# A minibinder at the surface of a bacterial kinase

The target was a bacterial kinase, or possibly one domain of it.

Target sequence: MLHSHFSWQAVFMHINPDHFLQTENGRIINAELNRLAWQRAHLALSEALLATPKPSRLYLLIGAQGAGKSTWAKSTLLVEPGAVIFDAILVQRCERESLIKAAKKHGVDVVATWFTTSLEDCLARNQLRPDDEMVPENAIRNVFKALQPPRLSEGFTEILVVDAQASENAQSSKD

Starting binder: MRFSRRARRYARRYRRELIRQGVPPEEITLEFAFTNPELLYPFNADVDPDDFIEVMEAVYDEFGR

Predicted starting complex, target first:
């Protein structure tokens, strides 16, 4: 067994700003805490891009709340533990630019992961979340109004389309 | 025209609300909006989705001043 290639730290390269909002009394959401959470997420990405060995690639997840992003991220890191996944609301192309630029500066390919989960399914999954993680329904509707599909011209090496699957996953995930 | 004066007033109020909640005023720039996108969507959940794009354009204009 090659213990020198043990990548427990790489398995935790699931970057999600919400991970920095957890408190002992649940998740607290306000503008300043969200600003700090995003600052920490950007810092985590910068540190991941400077890692040795460098990441195999950066996946930028693009989809609304409830689209299945975190589940996909966890599954993907099991089979590609050297990847970095930025799991957040990256709605418009202007919101992706700095992340793509950072990865390209360090020679890390960026893959857009486009979630096509329907509004109806996103709303339903949101209702199953714990109360301190549930977002207002209009937050999801507003994301859907603003979503811009990824384009290769943004600097992605590849665009993956993730089609939200049937209710069988909903039964097993109950998220 | 991308947005009404009503949307512009909303955007100014939204900027003030971010400041009230502790966001440093000097950091509320167009780059801030692009690098903190999640703040735009939960905070604007009281905006009718049919108006949301117009409101968002007004917010970008306000932050880019």
């Amino acid at each position: 067994m090659l213990h020198s290639h043990f990548s427990w730290q790489a398995v935790f390269m699931h970057i999600n700003p919400d991970h920095f909002l957890q408190t002992e009394n649940g998740r607290i959401i306000n503008a300043e805490l969200n600003r700090l959470a995003w600052q920490r997420a950007h810092l985590a990405l910068s540190e991941a891009l400077l890692a040795t060995p460098k990441p195999s690639r950066l996946y930028l997840l693009i989809g609304a709340q409830g689209a299945g992003k975190s589940t996909w991220a966890k599954s993907t890191l099991l089979v590609e533990p050297g990847a970095v996944i930025f799991d957040a609301i990256l709605v418009q192309r202007c919101e992706r630019e700095s992340l793509i630029k950072a990865a390209k500066k360090h020679g890390v390919d960026v893959v857009a992961t486009w979630f096509t989960t329907s509004l109806e399914d996103c709303l339903a999954r949101n209702q199953l979340r714990p109360d301190d993680e549930m977002v207002p329904e209009n937050a999801i509707r507003n994301v859907f109004k603003a979503l811009q599909p990824p384009r290769l011209s943004e600097g992605f090496t590849e665009i993956l389309v993730v089609d939200a699957q049937a209710s069988e996953n909903a039964q097993s995930s109950k998220d | 025209m991308r947005f009404s004066r009503r949307a512009r007033r909303y955007a100014r109020r939204y900027r003030r609300e971010l400041i009230r909640q502790g966001v440093p005023p000097e950091e509320i720039t167009l780059e801030f909006a692009f690098t903190n996108p999640e703040l735009l969507y939960p905070f604007n959940a009281d905006v009718d989705p049919d108006d949301f794009i117009e409101v968002m354009e007004a917010v970008y204009d306000e932050f880019g001043r």

Every structure and every change in binding described here was computed rather than measured.

## Helix 3 and its flanking regions

Trial 1 combined T35S, A45T and I53L. Carrying these, the predicted complex appeared far less stable than with the incumbent, our starting design. Originally, binder T35 had made a backbone hydrogen bond to target H42, A45 had rested on P136, N138 and A139, and I53 on A146. The variant could not be placed reliably, so contacts could not explain the loss.

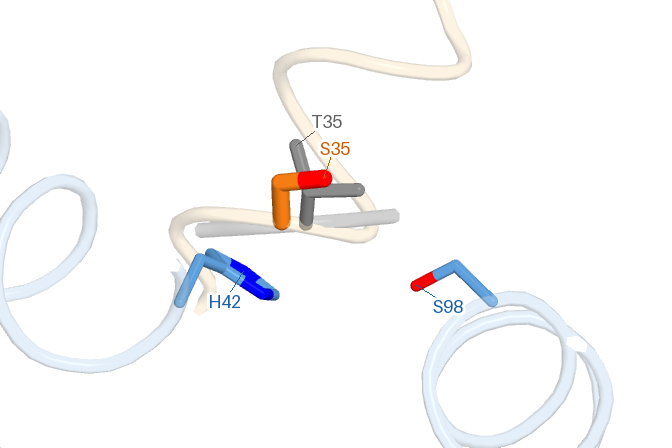
T35S overlaid on the earlier pose near target H42 and S98, with the old side chain gray, the new one orange and target residues blue. Throughout, dashed lines are the polar contacts of just the one model drawn; a bond that most other predictions lack is treated as absent in the text.

Trial 2 tried P42E, A45T and I53L. For predicted binding, the combination was highly beneficial, and it became the incumbent. Binder P42 had only grazed target A139, whereas glutamate packed against it. T45 kept alanine's contacts, including a backbone hydrogen bond to target N138, and L53 reached K145 as well as A146. The two trials shared A45T and I53L, suggesting that T35S had hurt, that P42E had helped, or both.

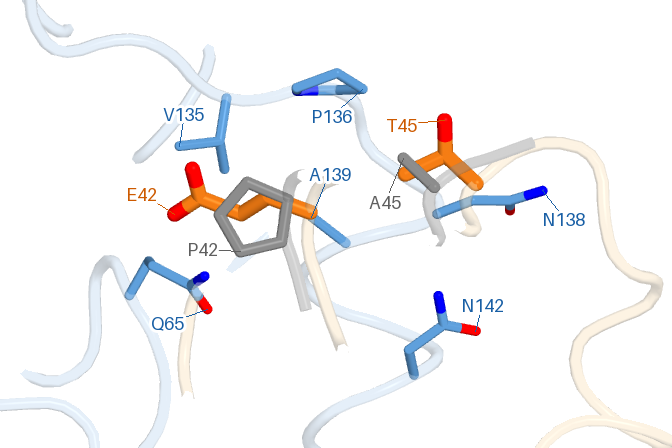
A45T and P42E beside target Q65, P136, N138 and A139.

Trial 3 introduced Q21W, N36W and L53F. Against the incumbent, this variant was predicted to bind far more weakly. Binder Q21 had hydrogen-bonded to the backbone of target A31, N36 had leaned on R35, and L53 on K145 and A146. These bulky rings may have crowded the interface, but no dependable pose emerged to show it.

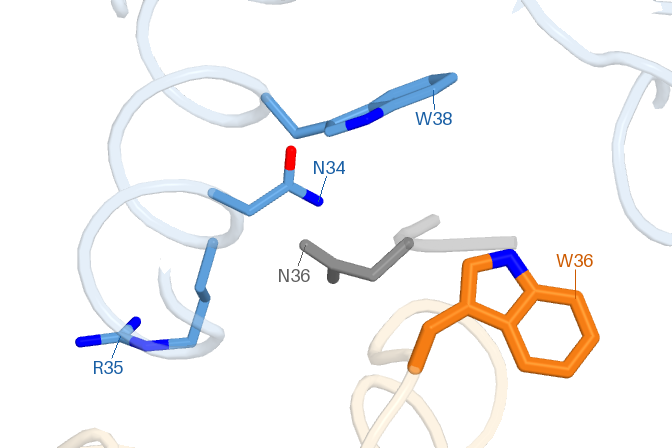
N36W overlaid on the earlier pose, near target N34, R35 and W38.

Trial 4 was N44F alone. The variant seemed, in the model, to bind about as strongly as the incumbent, which stayed. This binder loop position hydrogen-bonded to target N142 through its backbone both before and after, which probably explains why such a different side chain was tolerated.

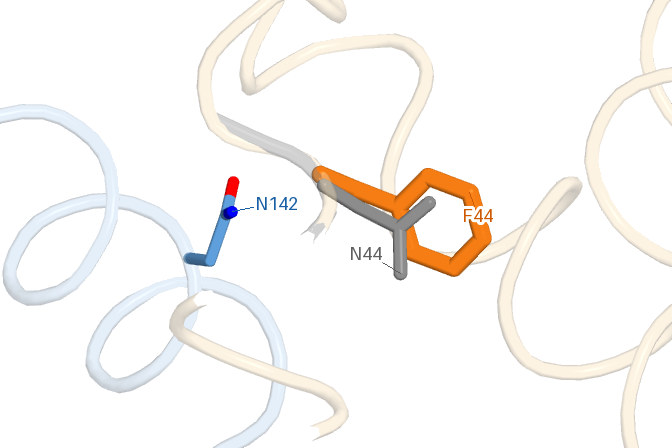
N44F next to target N142.

## The aromatic residues of helices 3 and 4

Trial 5 tested Y41H. Under this mutation, the interface was predicted to become much weaker. Binder Y41, on helix 3, had packed among target I89, V91, E95, N142, V143 and A146, with a hydrogen bond to E95 and a backbone one to N142. The variant had no reliable pose, but a shorter, more polar histidine would plausibly struggle both to cover that largely nonpolar patch and to reach E95.

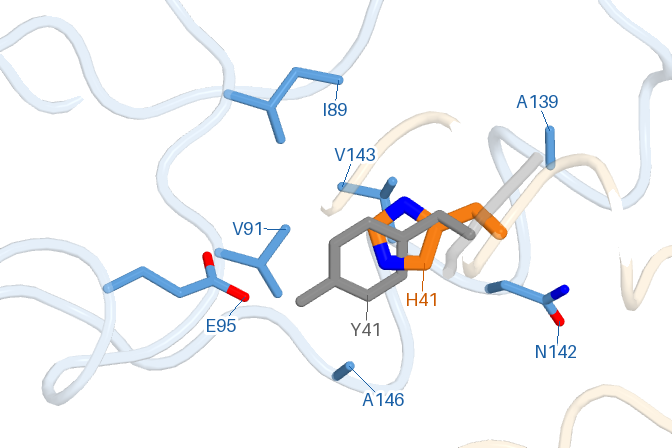
Y41H among target I89, V91, E95, N142 and V143.

Trial 6 tested F52D. For this variant, predicted affinity fell sharply below the incumbent's. Binder F52, on helix 4, had packed on target N142. Aspartate offers little packing surface and is costly to bury, a possible explanation, although the complex could not be modelled with confidence.

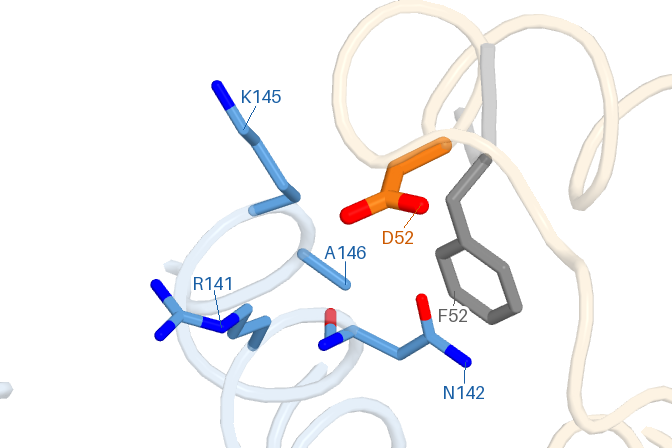
F52D overlaid on the earlier pose, near target N142, K145 and A146.

Trial 7 brought G22H, F34R and Y41T. Carrying them, the modelled complex appeared much less stable than the incumbent's. Binder H22 gained packing on target E32, and R34 touched C94 as phenylalanine had. T41 still held target N142 and V143, but lost I89, V91, A146 and the hydrogen bond to E95. That loss was the likeliest cause, though the other mutations may have contributed.

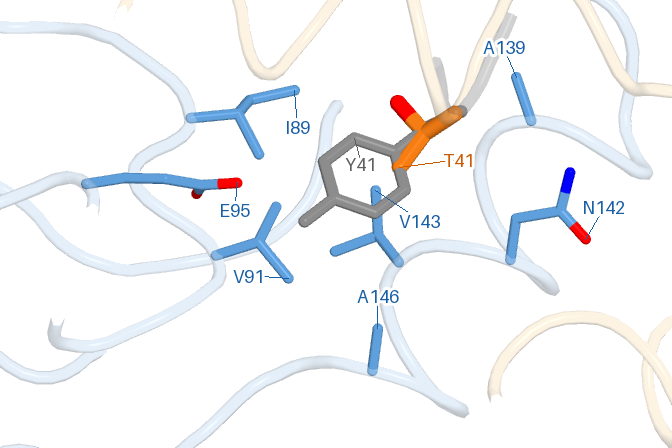
Y41T among target I89, V91, E95, N142 and V143.

Trial 8 tried Y41W. For predicted binding, it was very harmful, and no trustworthy pose was found. Tryptophan is larger than tyrosine and lacks the hydroxyl that could pair with target E95. Taken with histidine and threonine, this suggested that the site needed tyrosine's particular shape and polar tip, and that a ring alone was insufficient.

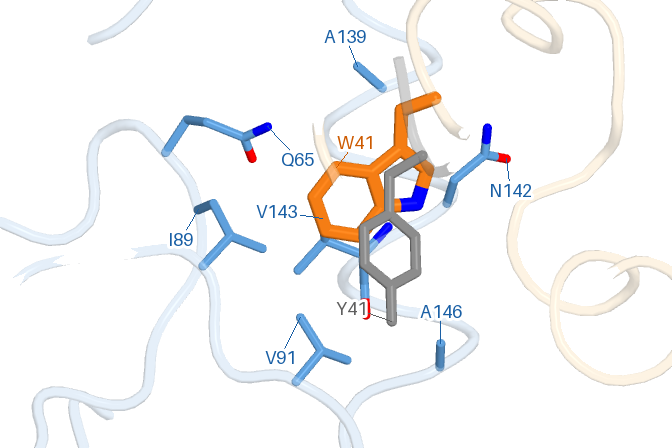
Y41W overlaid on the earlier pose, among target I89, V91, N142 and V143.

## The first loop and nearby charges

Trial 9 made V23R. Compared with the incumbent, the variant was expected to bind far more weakly. Binder V23, in the loop after helix 1, had sat on target A31 and E32. Arginine might have paired with E32, but it would also have brought bulk and positive charge toward target R35. Without a reliable pose, the cause remained uncertain.

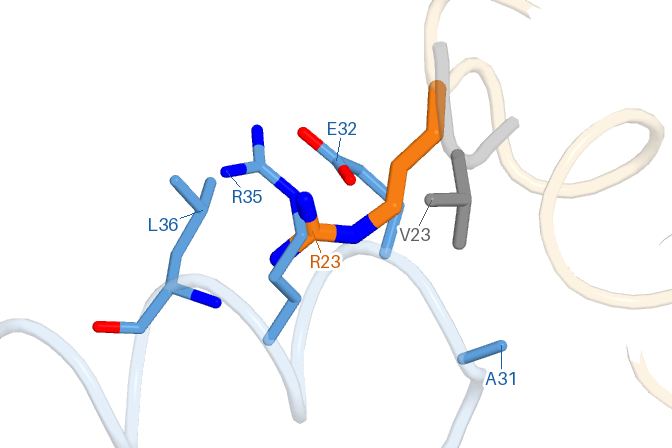
V23R overlaid on the earlier pose, near target A31, E32 and R35.

Trial 10 combined V23Y, P24Y and F34L. It seemed from the prediction that this variant bound much less strongly than the incumbent. Binder P24 had only brushed target E32 and R35, while F34 had packed on C94. Adjacent tyrosines may have overfilled or reshaped the loop, but the variant's placement was too uncertain to tell.

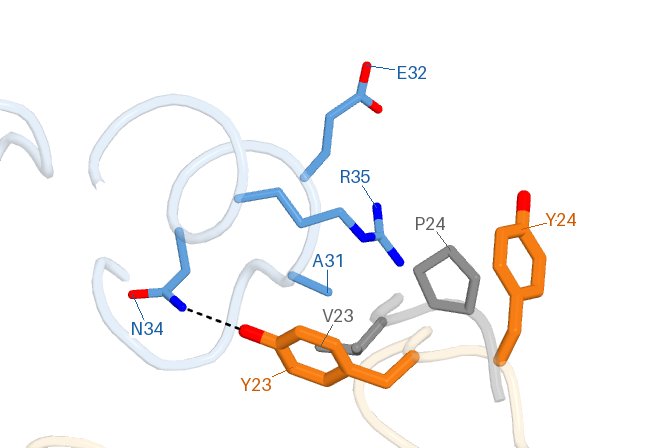
V23Y and P24Y beside target A31, E32 and R35.

Trial 11 introduced Q21R, F34R and E38R. Under these mutations, the computed interface became far weaker. Binder R21 lost glutamine's hydrogen bond to the target A31 backbone, while R34 stayed on C94. Binder E38 had sat near the like-charged target D18. Arginine formed a salt bridge there, but approached target R27 and gave up the contacts with W38 and I89. One attractive ion pair did not outweigh the other changes.

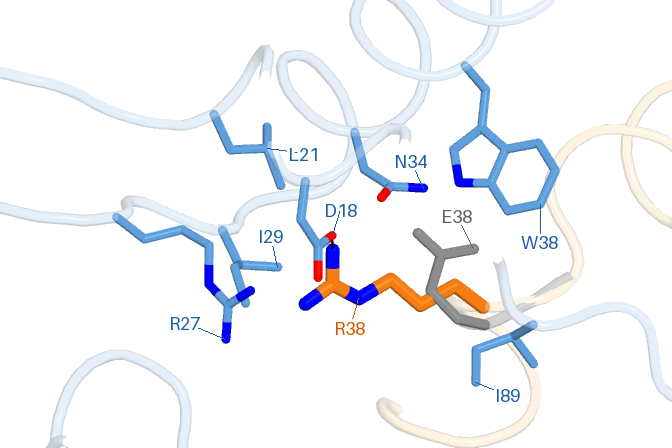
E38R among target D18, R27, W38 and I89.

Trial 12 tried E27R, F32I and L53F. For this variant, predicted affinity dropped far below the incumbent's, with no credible pose. Binder E27 had formed a salt bridge with target R35, and F32 had packed on that same arginine. Reversing the charge could have turned attraction into repulsion. L53F had also featured in trial 3, but neither trial isolated it.

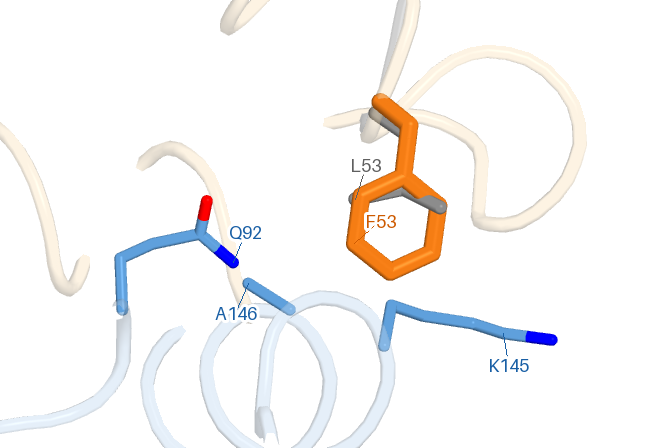
L53F overlaid on the earlier pose, near target Q92, K145 and A146.

## Helix 3 and the surrounding polar contacts

Trial 13 tested E38R by itself. Carrying it, the predicted complex appeared more stable, and the variant became the incumbent. Binder R38 again replaced the repulsion from target D18 with a salt bridge. This time it also packed on target I29, W38 and I89 and hydrogen-bonded to N34. Arginine's long stem and charged tip apparently suited this mixed surface, despite target R27 nearby. Elsewhere, binder E42 gained a hydrogen bond to target Q65. The loss in trial 11 therefore pointed to Q21R, F34R or their combination with E38R.

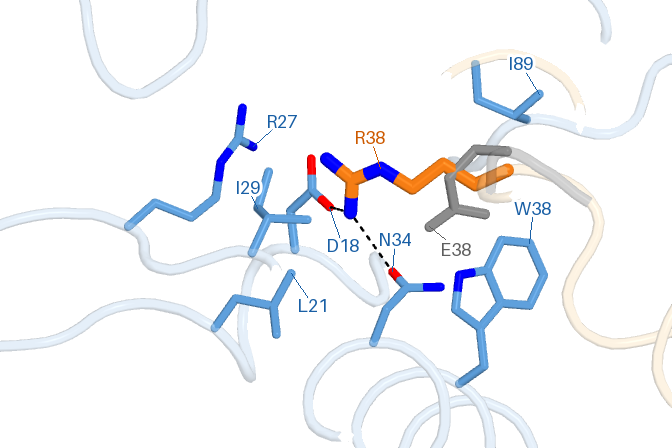
E38R among target D18, I29, N34, W38 and I89.

Trial 14 combined E27K, Y41W and F52M. For predicted binding, the set was severely harmful. It removed the binder glutamate paired with target R35, the tyrosine bonded to E95, and the phenylalanine resting on N142. No convincing pose resulted, and Y41W alone had already been enough to produce a large predicted loss.

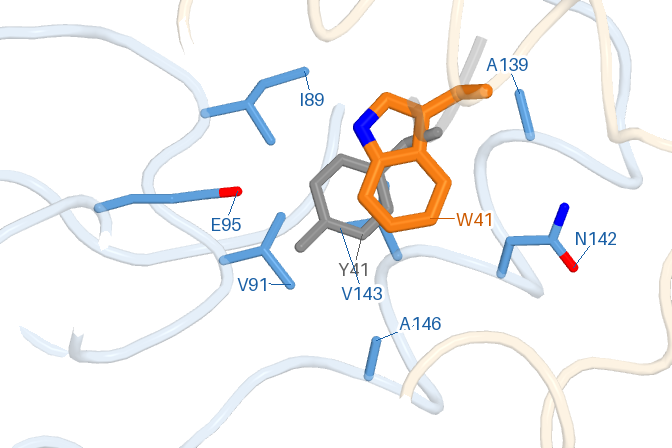
Y41W among target I89, V91, E95, N142 and V143.

Trial 15 brought V23A, E27Y and L39F. Set against the incumbent, the variant was predicted to bind much more weakly. Binder F39 added target I29 and N30 to leucine's contacts with A31 and N34. However, A23 made only glancing contact, and Y27 packed on target R35 without the salt bridge. Binder R38 also lost its hydrogen bond to target N34, and F43 lost contact with A31. Wider packing at one position apparently could not make up for those losses.

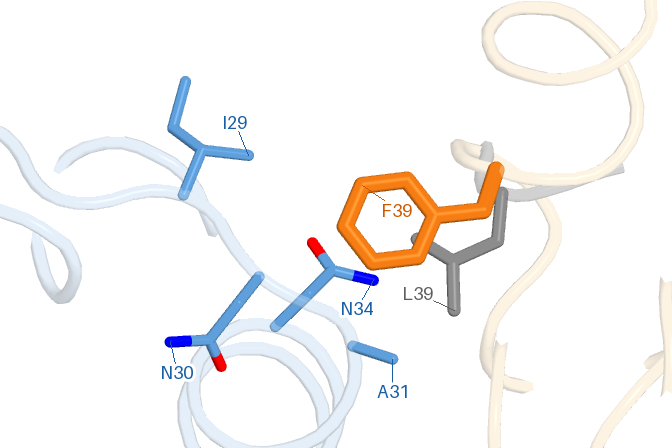
L39F beside target I29, N30, A31 and N34.

Trial 16 introduced E42N, F43V and D50P. The variant seemed, by computation, to bind far less strongly than the incumbent. Binder E42 had engaged target Q65 and A139, F43 had covered N30 and A31, and D50 had formed a salt bridge with K145. Shorter side chains, a lost charge and a proline in helix 4 were all plausible causes, with no reliable pose to separate them.

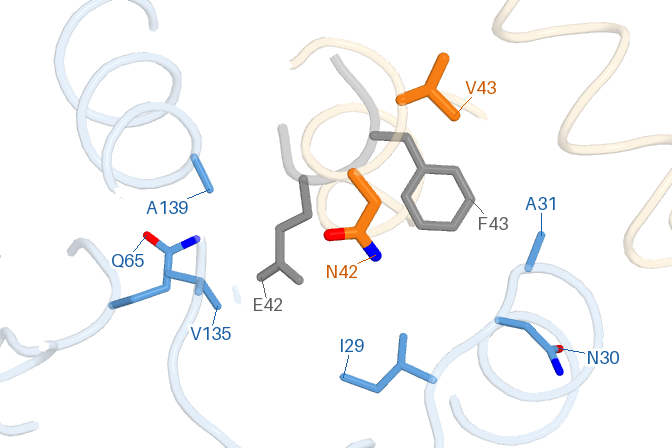
E42N and F43V overlaid on the earlier pose, near target N30, A31, Q65 and A139.

Trial 17 tested E42A alone. Under this mutation, the predicted interface became much weaker. Binder A42 kept no consistent contact with the target, giving up both the hydrogen bond to Q65 and the packing on A139. This showed that the glutamate mattered in the model, and supported a role for P42E in the gain of trial 2.

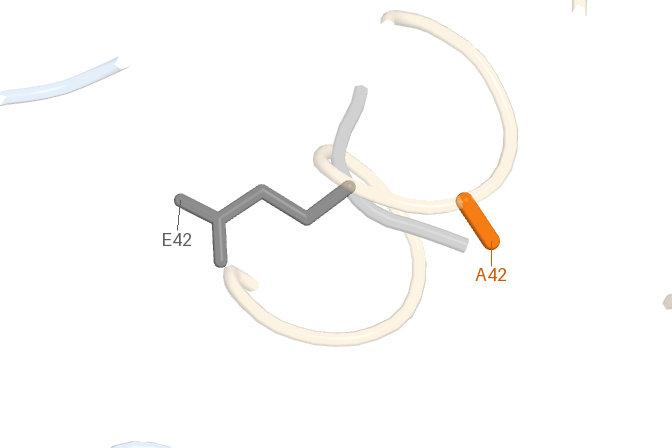
E42A, with the old binder overlaid on the new pose and no target residue close enough to draw.

Trial 18 combined F34A, T35H and R38E. For this variant, predicted affinity fell relative to the incumbent. Binder H35 gained packing on target H42 and a hydrogen bond to S98, but A34 scarcely reached C94. Binder E38 once more faced the like charge of target D18, and binder E27 lost its salt bridge with target R35. The decline was consistent with undoing trial 13, although the reversal was not tested alone.

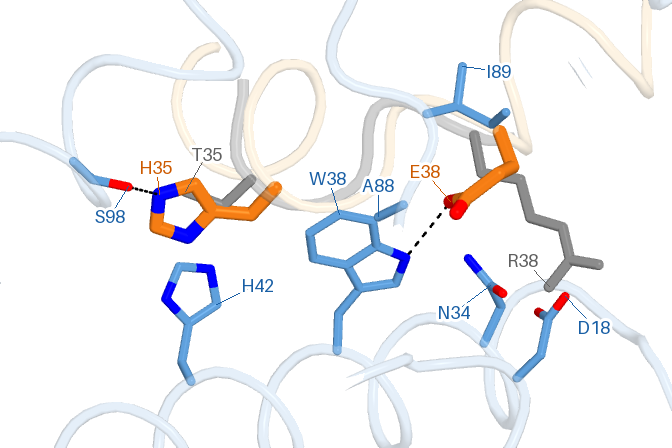
R38E and T35H near target D18, W38, H42 and S98.

## The interface as a whole

The best design came from trial 13 and carried E38R, P42E, A45T and I53L. Its interface was modelled with confidence, and it was predicted to bind far better than the starting design.

Final binder: MRFSRRARRYARRYRRELIRQGVPPEEITLEFAFTNPRLLYEFNTDVDPDDFLEVMEAVYDEFGR

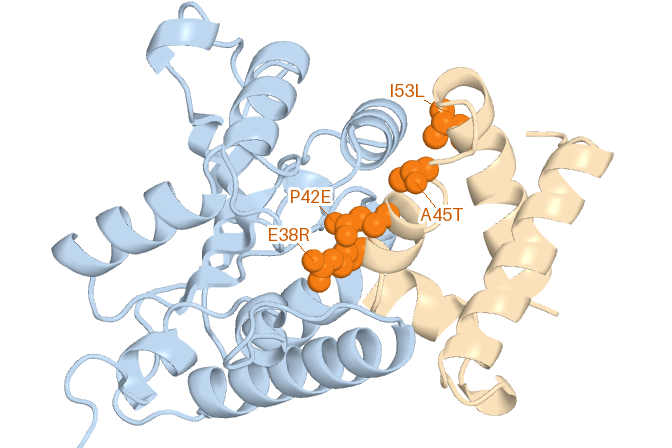
The whole final complex, with the target pale blue, the binder pale orange and side chains that differ from the start as orange spheres.

The predictions favored an interface centered on binder helix 3. Position 41 needed tyrosine, packing around target I89, V91 and V143 and hydrogen-bonding to E95. Position 38 did better with arginine than glutamate opposite target D18, and position 42 favored a glutamate able to reach target Q65 and A139.

Around that center, the predictions favored keeping a compact valine at binder position 23 and phenylalanine at 52. Binder position 44, which bonded through its backbone, tolerated phenylalanine. Grouped mutations gave weaker support for T45 and L53, for Q21 against the target A31 backbone, and for acidic residues at 27 and 50 facing target R35 and K145.

The changes to avoid, on these predictions, were replacing the binder's Y41, shortening E42, and putting aspartate at 52 or arginine at 23. More tentatively, they also argued against bulky rings around the first loop and positive charge facing target R35.